Engineer: The target is an Acinetobacter lipoprotein, or possibly one domain of it: MKKLIFAGLCLSLSTLACAGAKESLVGKRLVLDLPDTECAGLSFAKNGKDAAMYAEMGQCQDPLPLRVKWLDDKTFILIEKVRTNNISPPRSYLYKVQSVNQHYVKLTQIWTGWGDSKDDTLGYYFK

The starting antibody Fv is: VH: QVQLQESGPGLVKPSETLSLTCAVSGYSISSRYVSGWIRQPPGKGLEWIGSILLRGFSSYNPSLKSRVTISVDTSKNQFSLKLSSVTAADTAVYYCAGGNMKDKEKVNWGQGTLVTVSS VL: QSVLTQPPSVSAAPGQKVTISCSGSSSNIGSKGVSWYQQLPGTAPKRLIYDNNKRPSGIPDRFSGSKSGTSATLGITGLQTGDEADYYCGTGGSFFYIVFGGGTKLEIK

Predicted structure:
């Protein structure tokens, strides 16, 4: 029973009431909805240009810094911000917001790697 | 039965990049499959190198992070390790390991492969 | 230096019981599940215990694990000569980050 709580209608010119997906994520911390997950997920800075990716354990305190580029209201790409090694280009991660409400977000990660693979949709809680 | 098998050169020269591949059979690497590498220098203990979830959530040993890349090729059902700028201290038996993160009981290790860093 | 401290060696006779300790901190053993691994000479590690006290299928019940505070213990009863091996403790939540102890050599006399 996962509802999109954000209204499908902007009732006025108030930008605070608009139910845009980008606006719903900016400034927020998402934690991956999987068992035994404490911190793995994403954060989006209020400036709309910086993000971070968290992995479990040691990475909760040292997330991967990313820059975020919103391609439209529901589509964004995350790109490694600083060099993490000398042998690979910066990784990038392409996402589409499938649904978002007050408590829960579904994000689809578009496969951009080698070979054929399916896009993958995972759920996140707001922290 | 799930089996993991390491492959790659057994000898690597100092300053070069160590590159290993782990082939997974009996299970398809999925979004919940954790792929990892552990090493053991001769006569010494186990050292975790790093792990990756298919879709980019990764953790690396802080002491190795600047030199390590782990990647997954789902079309070959394989994952790999690259360790750059190696020295003699990187001589070790390298193990791949993996399992579904929801099934802690079923974690599989490869048999290990010795990599020697020498001129 | 290992983050998790184990005695370098222990010894016991066949048929006896032995315990192997693993000391850590609140950030590892105190908050994470503990695993134990057996490494026979020349082989890959084999997991004996996960999640503090659970045995994977096929591991006999003479192997047991426990945790109290920031310390964990592997217990082995009915010792057999085939138990002579190195034993490692390790911590990690979802396999993403594993901290290993330095290992304990078990000698069967």

Where does it sit?

Analyst: Across strands bearing L32, M53, Y93, Q109, D120 and Y124, and loops bearing L34, D36, E38, M57 and W111. Antibody residues are marked heavy or light and numbered sequentially along each chain; unmarked residues are the target's. All structures and outcomes here are predictions, so real binding may differ.

Engineer: The first step is heavy S31→D, in CDR-H1. The serine rests against D120 and hydrogen-bonds to it.

Analyst: It is predicted to be tolerated. The aspartate keeps no lasting contact, so that bond seems dispensable. The starting design remains the template, our running best.

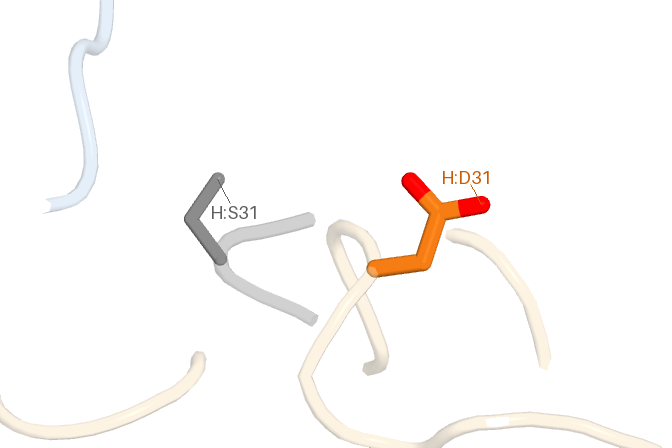
Heavy S31→D, with no target residue near enough to draw; close-ups show old side chains gray, new ones orange and target residues blue. Here and below, any dashes link polar atoms that lie close in one sampled model; a bond that most other predictions lack is treated as absent in the text.

Engineer: What about heavy F57→M + light T91→K? The CDR-H2 phenylalanine lies on L32, G41, M53 and Y124; the threonine grazes M57.

Analyst: The pair ranks level with the template, which stays. Methionine, also hydrophobic, covers the same patch plus L42, while the lysine finds no steady partner.

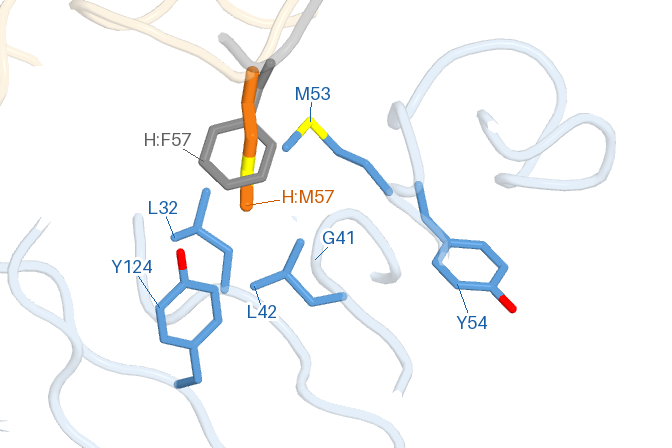
Heavy F57→M among L32, G41, L42, M53 and Y124.

Engineer: And heavy I52→Y, where the isoleucine has no stable target contact?

Analyst: The ranking hardly moves, so the template stands. Tyrosine only brushes R91, probably too little to matter.

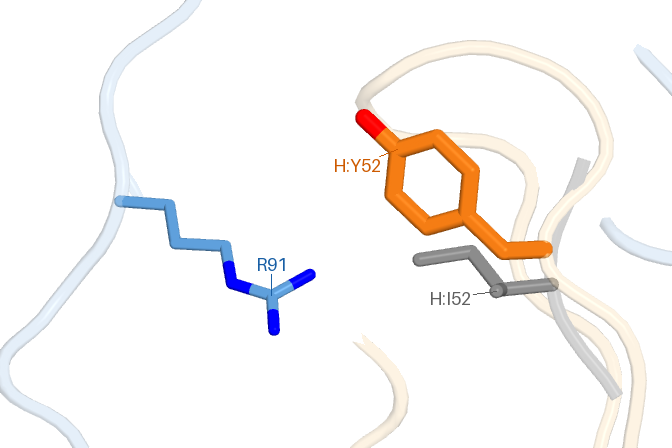
Heavy I52→Y beside R91.

Engineer: Next is heavy G56→T + heavy K102→R. The glycine skims M53 and Y93, and the CDR-H3 lysine leans on P35.

Analyst: This is more likely to bind, by the model, and becomes the template. Threonine packs against M53 and Y93 and hydrogen-bonds to Q109, while arginine just reaches D33 and L34. Filling the space beside glycine plausibly helps, though neither mutation is tested alone.

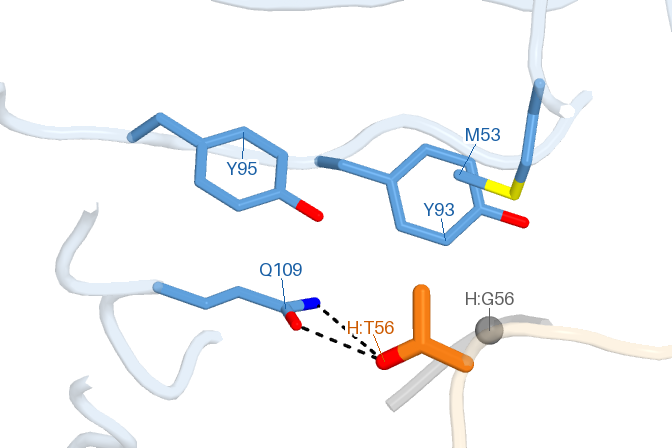
Heavy G56→T with M53, Y93, Y95 and Q109.

Engineer: Heavy Y60 lightly touches Q59 and R91. How does heavy Y60→H fare?

Analyst: It is predicted to be tolerated, without displacing the template. Histidine still grazes Q59, suggesting a peripheral position.

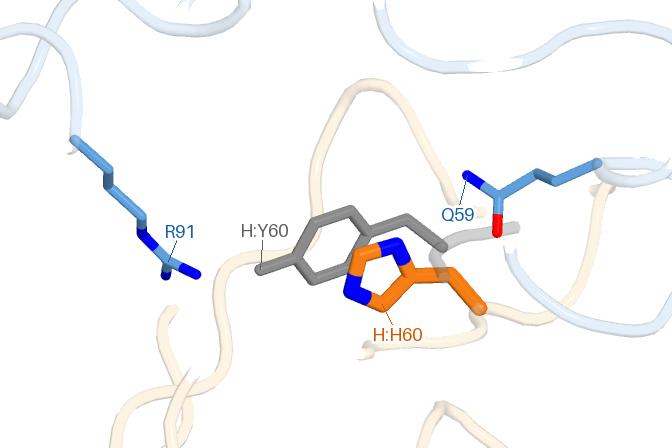
Heavy Y60→H near Q59 and R91.

Engineer: Take light G33→S + light S94→T. The glycine has no regular partner, and the serine brushes P35 and D36.

Analyst: They rank about the same and are not kept. Both new side chains merely skim D36.

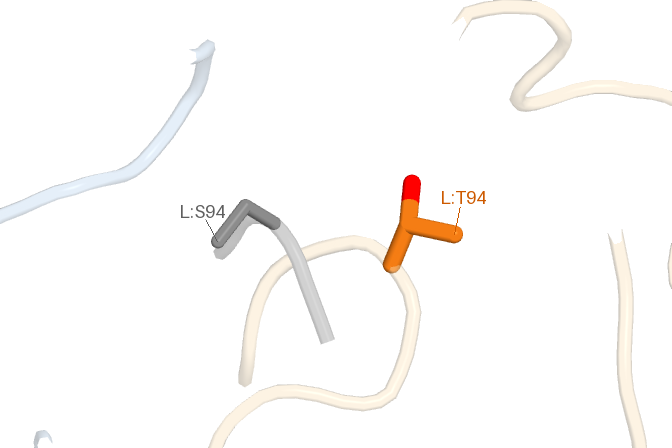
Light S94→T, with no target residue close enough to show.

Engineer: Now heavy L54→I + heavy R55→Y. Leucine rests on L122. Arginine lies against W111, hydrogen-bonds to the K118 backbone and forms a salt bridge with D120.

Analyst: That is predicted to be damaging. Isoleucine meets W111 instead, and tyrosine packs against Q109 and D120, with a backbone hydrogen bond to Q109. A neutral ring cannot replace the salt bridge, a possible cause, although heavy T56 also loses its packing on M53.

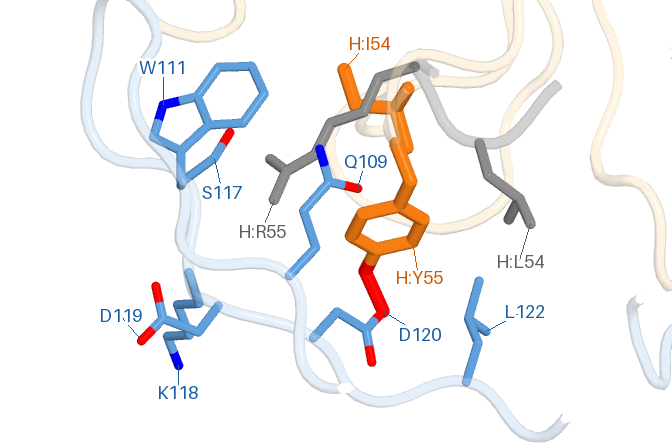
Heavy L54→I + heavy R55→Y around Q109, W111, K118, D120 and L122.

Engineer: What of heavy F57→G + heavy Y60→F? The phenylalanine covers L32, G41, M53 and Y124; the tyrosine grazes Q59 and R91.

Analyst: The design is far less likely to bind, by the model, and cannot be placed on the target with confidence. Since heavy position 60 accepts histidine, stripping the ring from the hydrophobic patch is the likelier cause.

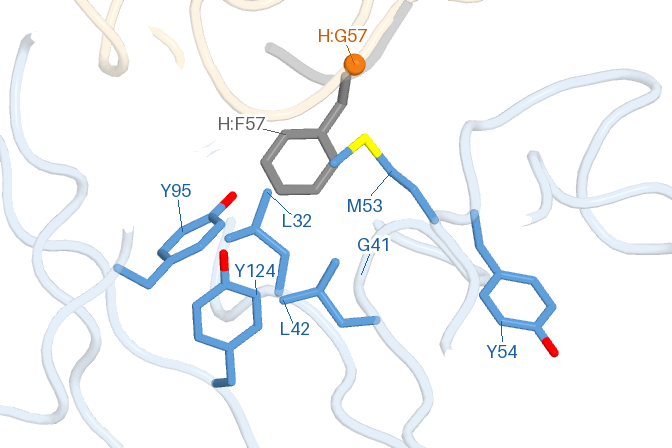
Heavy F57→G amid L32, G41, M53 and Y124.

Engineer: In CDR-L3, consider light T91→L + light V99→T. The threonine now makes no steady contact, and the valine sits against M57.

Analyst: The effect is predicted to be neutral, leaving the template as it is. Leucine finds no partner and the new threonine only brushes M57, so the valine's packing appears inessential.

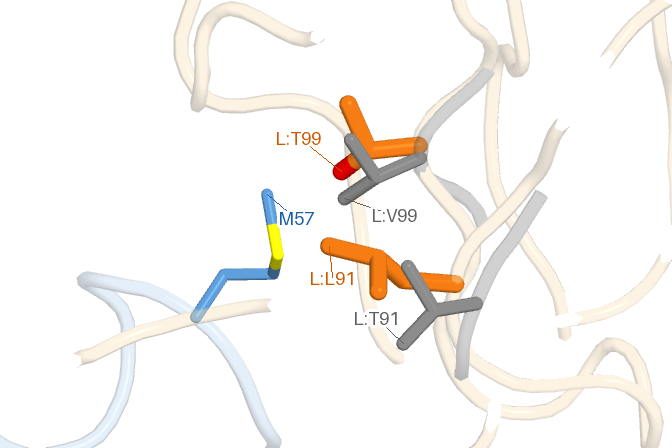
Light T91→L + light V99→T, shown with M57.

Engineer: Heavy S59 sits at the edge of A55, E56 and Q59. What does heavy S59→L do?

Analyst: It ranks lower. Leucine only skims E56 and M57, perhaps because a bulky side chain fits poorly along this loop.

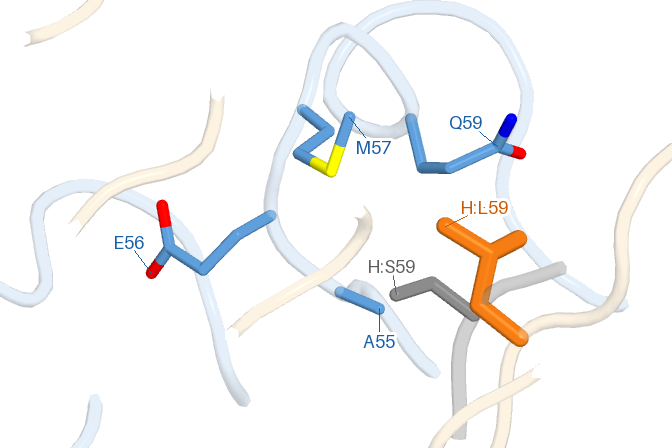
Heavy S59→L beside A55, E56, M57 and Q59.

Engineer: And heavy L54→Y + heavy S59→R, replacing the leucine on L122 and that same serine?

Analyst: This is less likely to bind, by the model. Tyrosine lies on D120, while arginine reaches A55, M57 and D62, hydrogen-bonding to the D62 backbone. The added contacts don't explain the decline, and either mutation could be responsible.

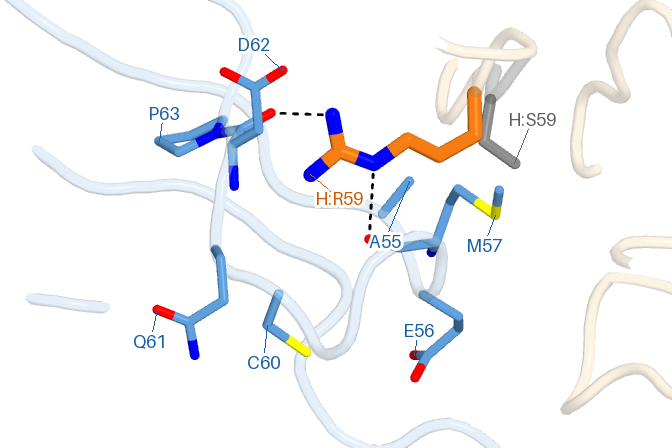
Heavy S59→R with A55, M57 and D62.

Engineer: Then heavy S59→K + heavy Y60→N? Both old residues touch Q59 lightly, the serine also A55 and E56, the tyrosine also R91.

Analyst: The combination is predicted to be damaging. Lysine packs against A55 and Q59, asparagine grazes Q59, and heavy K65 loses its salt bridge to D62. Every larger residue tried at heavy position 59 accompanies a decline, suggesting a preference for small size, though only leucine is tested alone.

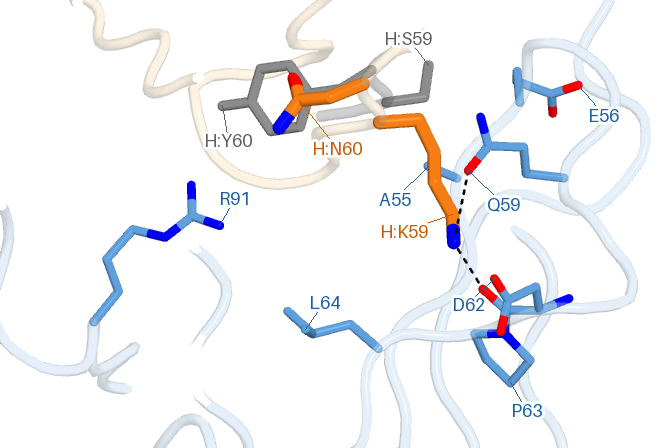
Heavy S59→K + heavy Y60→N near A55, Q59, D62 and R91.

Engineer: What about heavy F57→M by itself, again replacing the ring on L32, G41, M53 and Y124?

Analyst: It ranks lower. Methionine touches A40, G41 and M53 but misses L32 and Y124, and heavy T56 slips off M53. Methionine holds the patch in the earlier step, with a different template and a second mutation, so the flexible chain may be a less dependable filler than the ring.

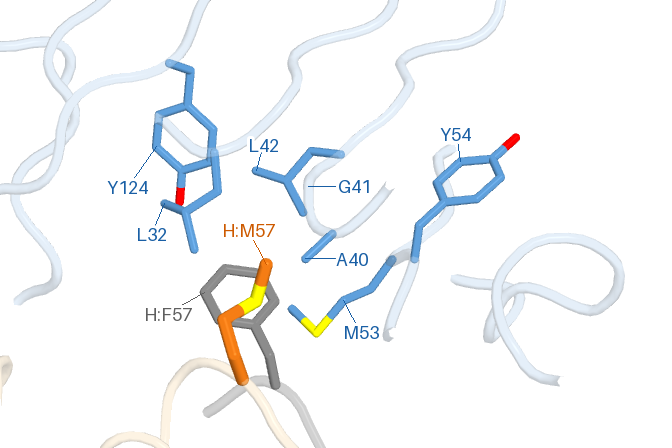
Heavy F57→M with L32, A40, G41, M53 and Y124.

Engineer: Back in CDR-H1, heavy R32 packs against L34. How does heavy R32→E turn out?

Analyst: It is predicted to be strongly advantageous and becomes the template. Glutamate still lies on L34. Elsewhere, heavy R102 gains a hydrogen bond to the D33 backbone, heavy M101 meets P35 and heavy S31 meets D120, while heavy L54 leaves L122. The charge reversal may help neighboring loops settle, but the glutamate's own contact doesn't explain the gain.

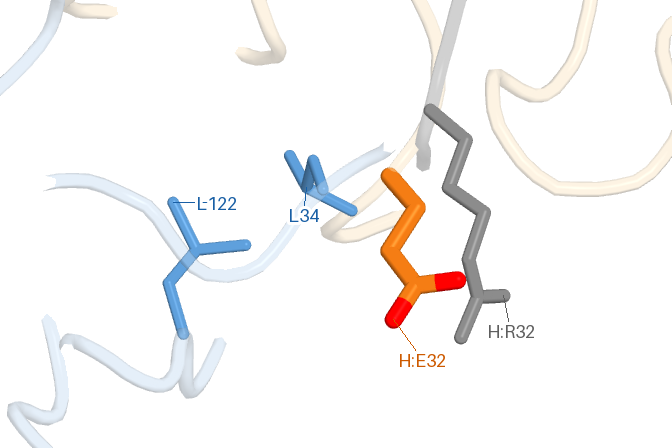
Heavy R32→E beside L34 and L122.

Engineer: Take heavy L53→I + light I98→A. The leucine rests on L32 and L34, and the isoleucine has no consistent contact.

Analyst: The pair ranks higher and is carried forward. Heavy I53 only brushes L32, L34 and T37, while light A98 now packs against M57. A smaller side chain may let CDR-L3 approach M57, but the two effects cannot be separated.

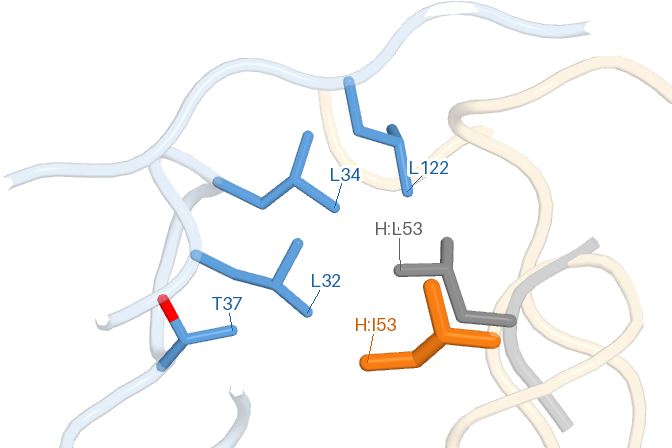
Heavy L53→I among L32, L34, T37 and L122.

Engineer: And heavy R55→P + heavy R102→K? The first arginine engages W111, D120 and the Q109 backbone. The second lies on L34 and P35 and bonds to the D33 backbone.

Analyst: That design is much less likely to bind, by the model. Proline touches only Q109 and lysine only P35. Both arginines' hydrogen bonds and the D120 salt bridge disappear, and proline may also constrain CDR-H2; the loss could come from either position or both.

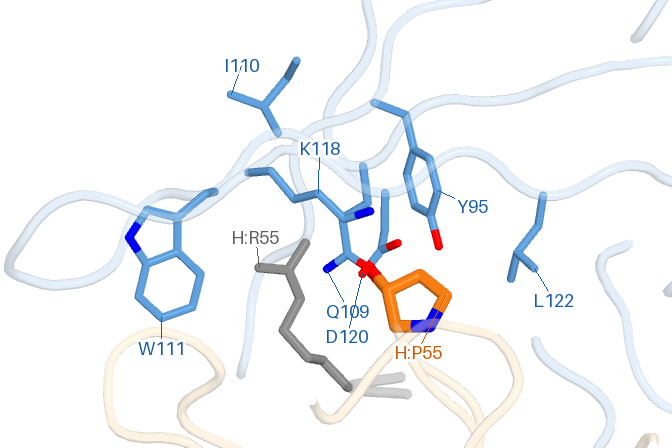
Heavy R55→P with Q109, W111 and D120.

Engineer: Which design comes out best overall?

Analyst: The one carrying heavy R32→E + heavy L53→I + heavy G56→T + heavy K102→R + light I98→A. It ranks far higher than the start, with a confidently predicted interface: VH: QVQLQESGPGLVKPSETLSLTCAVSGYSISSEYVSGWIRQPPGKGLEWIGSIILRTFSSYNPSLKSRVTISVDTSKNQFSLKLSSVTAADTAVYYCAGGNMRDKEKVNWGQGTLVTVSS VL: QSVLTQPPSVSAAPGQKVTISCSGSSSNIGSKGVSWYQQLPGTAPKRLIYDNNKRPSGIPDRFSGSKSGTSATLGITGLQTGDEADYYCGTGGSFFYAVFGGGTKLEIK

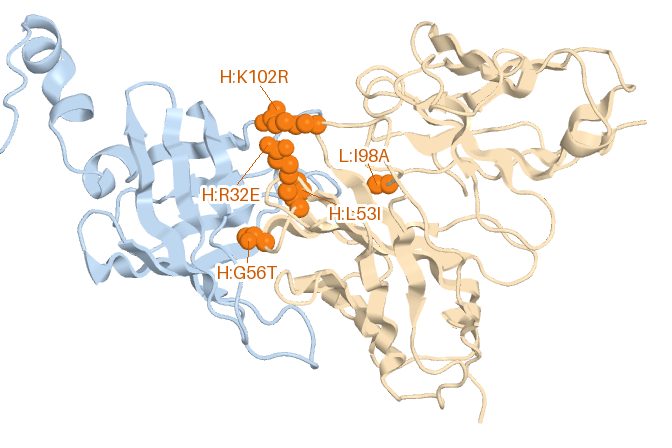
The whole final complex, target pale blue and antibody pale orange, with mutated side chains as orange spheres.

Engineer: So what does this target want from a binder?

Analyst: The predictions favor an interface centered on CDR-H2: an aromatic ring at heavy 57 over L32, G41, L42, M53 and Y124, arginine at heavy 55 against W111 and D120, and threonine at heavy 56 to pack and bond with Q109. Heavy 59 does best as a small serine, which in the final design bonds to the E56 backbone.

Beside L34, they favor glutamate over arginine at heavy 32, the clearest single gain. Heavy R102 along D33 to P35, heavy I53, and light A98 on M57 belong to favorable pairs, with individual credit uncertain. Heavy K104 and light K32 supply positive partners for D36 and E38.

They disfavor removing the heavy 57 ring, enlarging heavy 59, and replacing heavy R55, though that arginine is only changed in pairs. The substitutions tried at heavy 31 and 52 and at light 33, 91, 94 and 99 offer no predicted gain.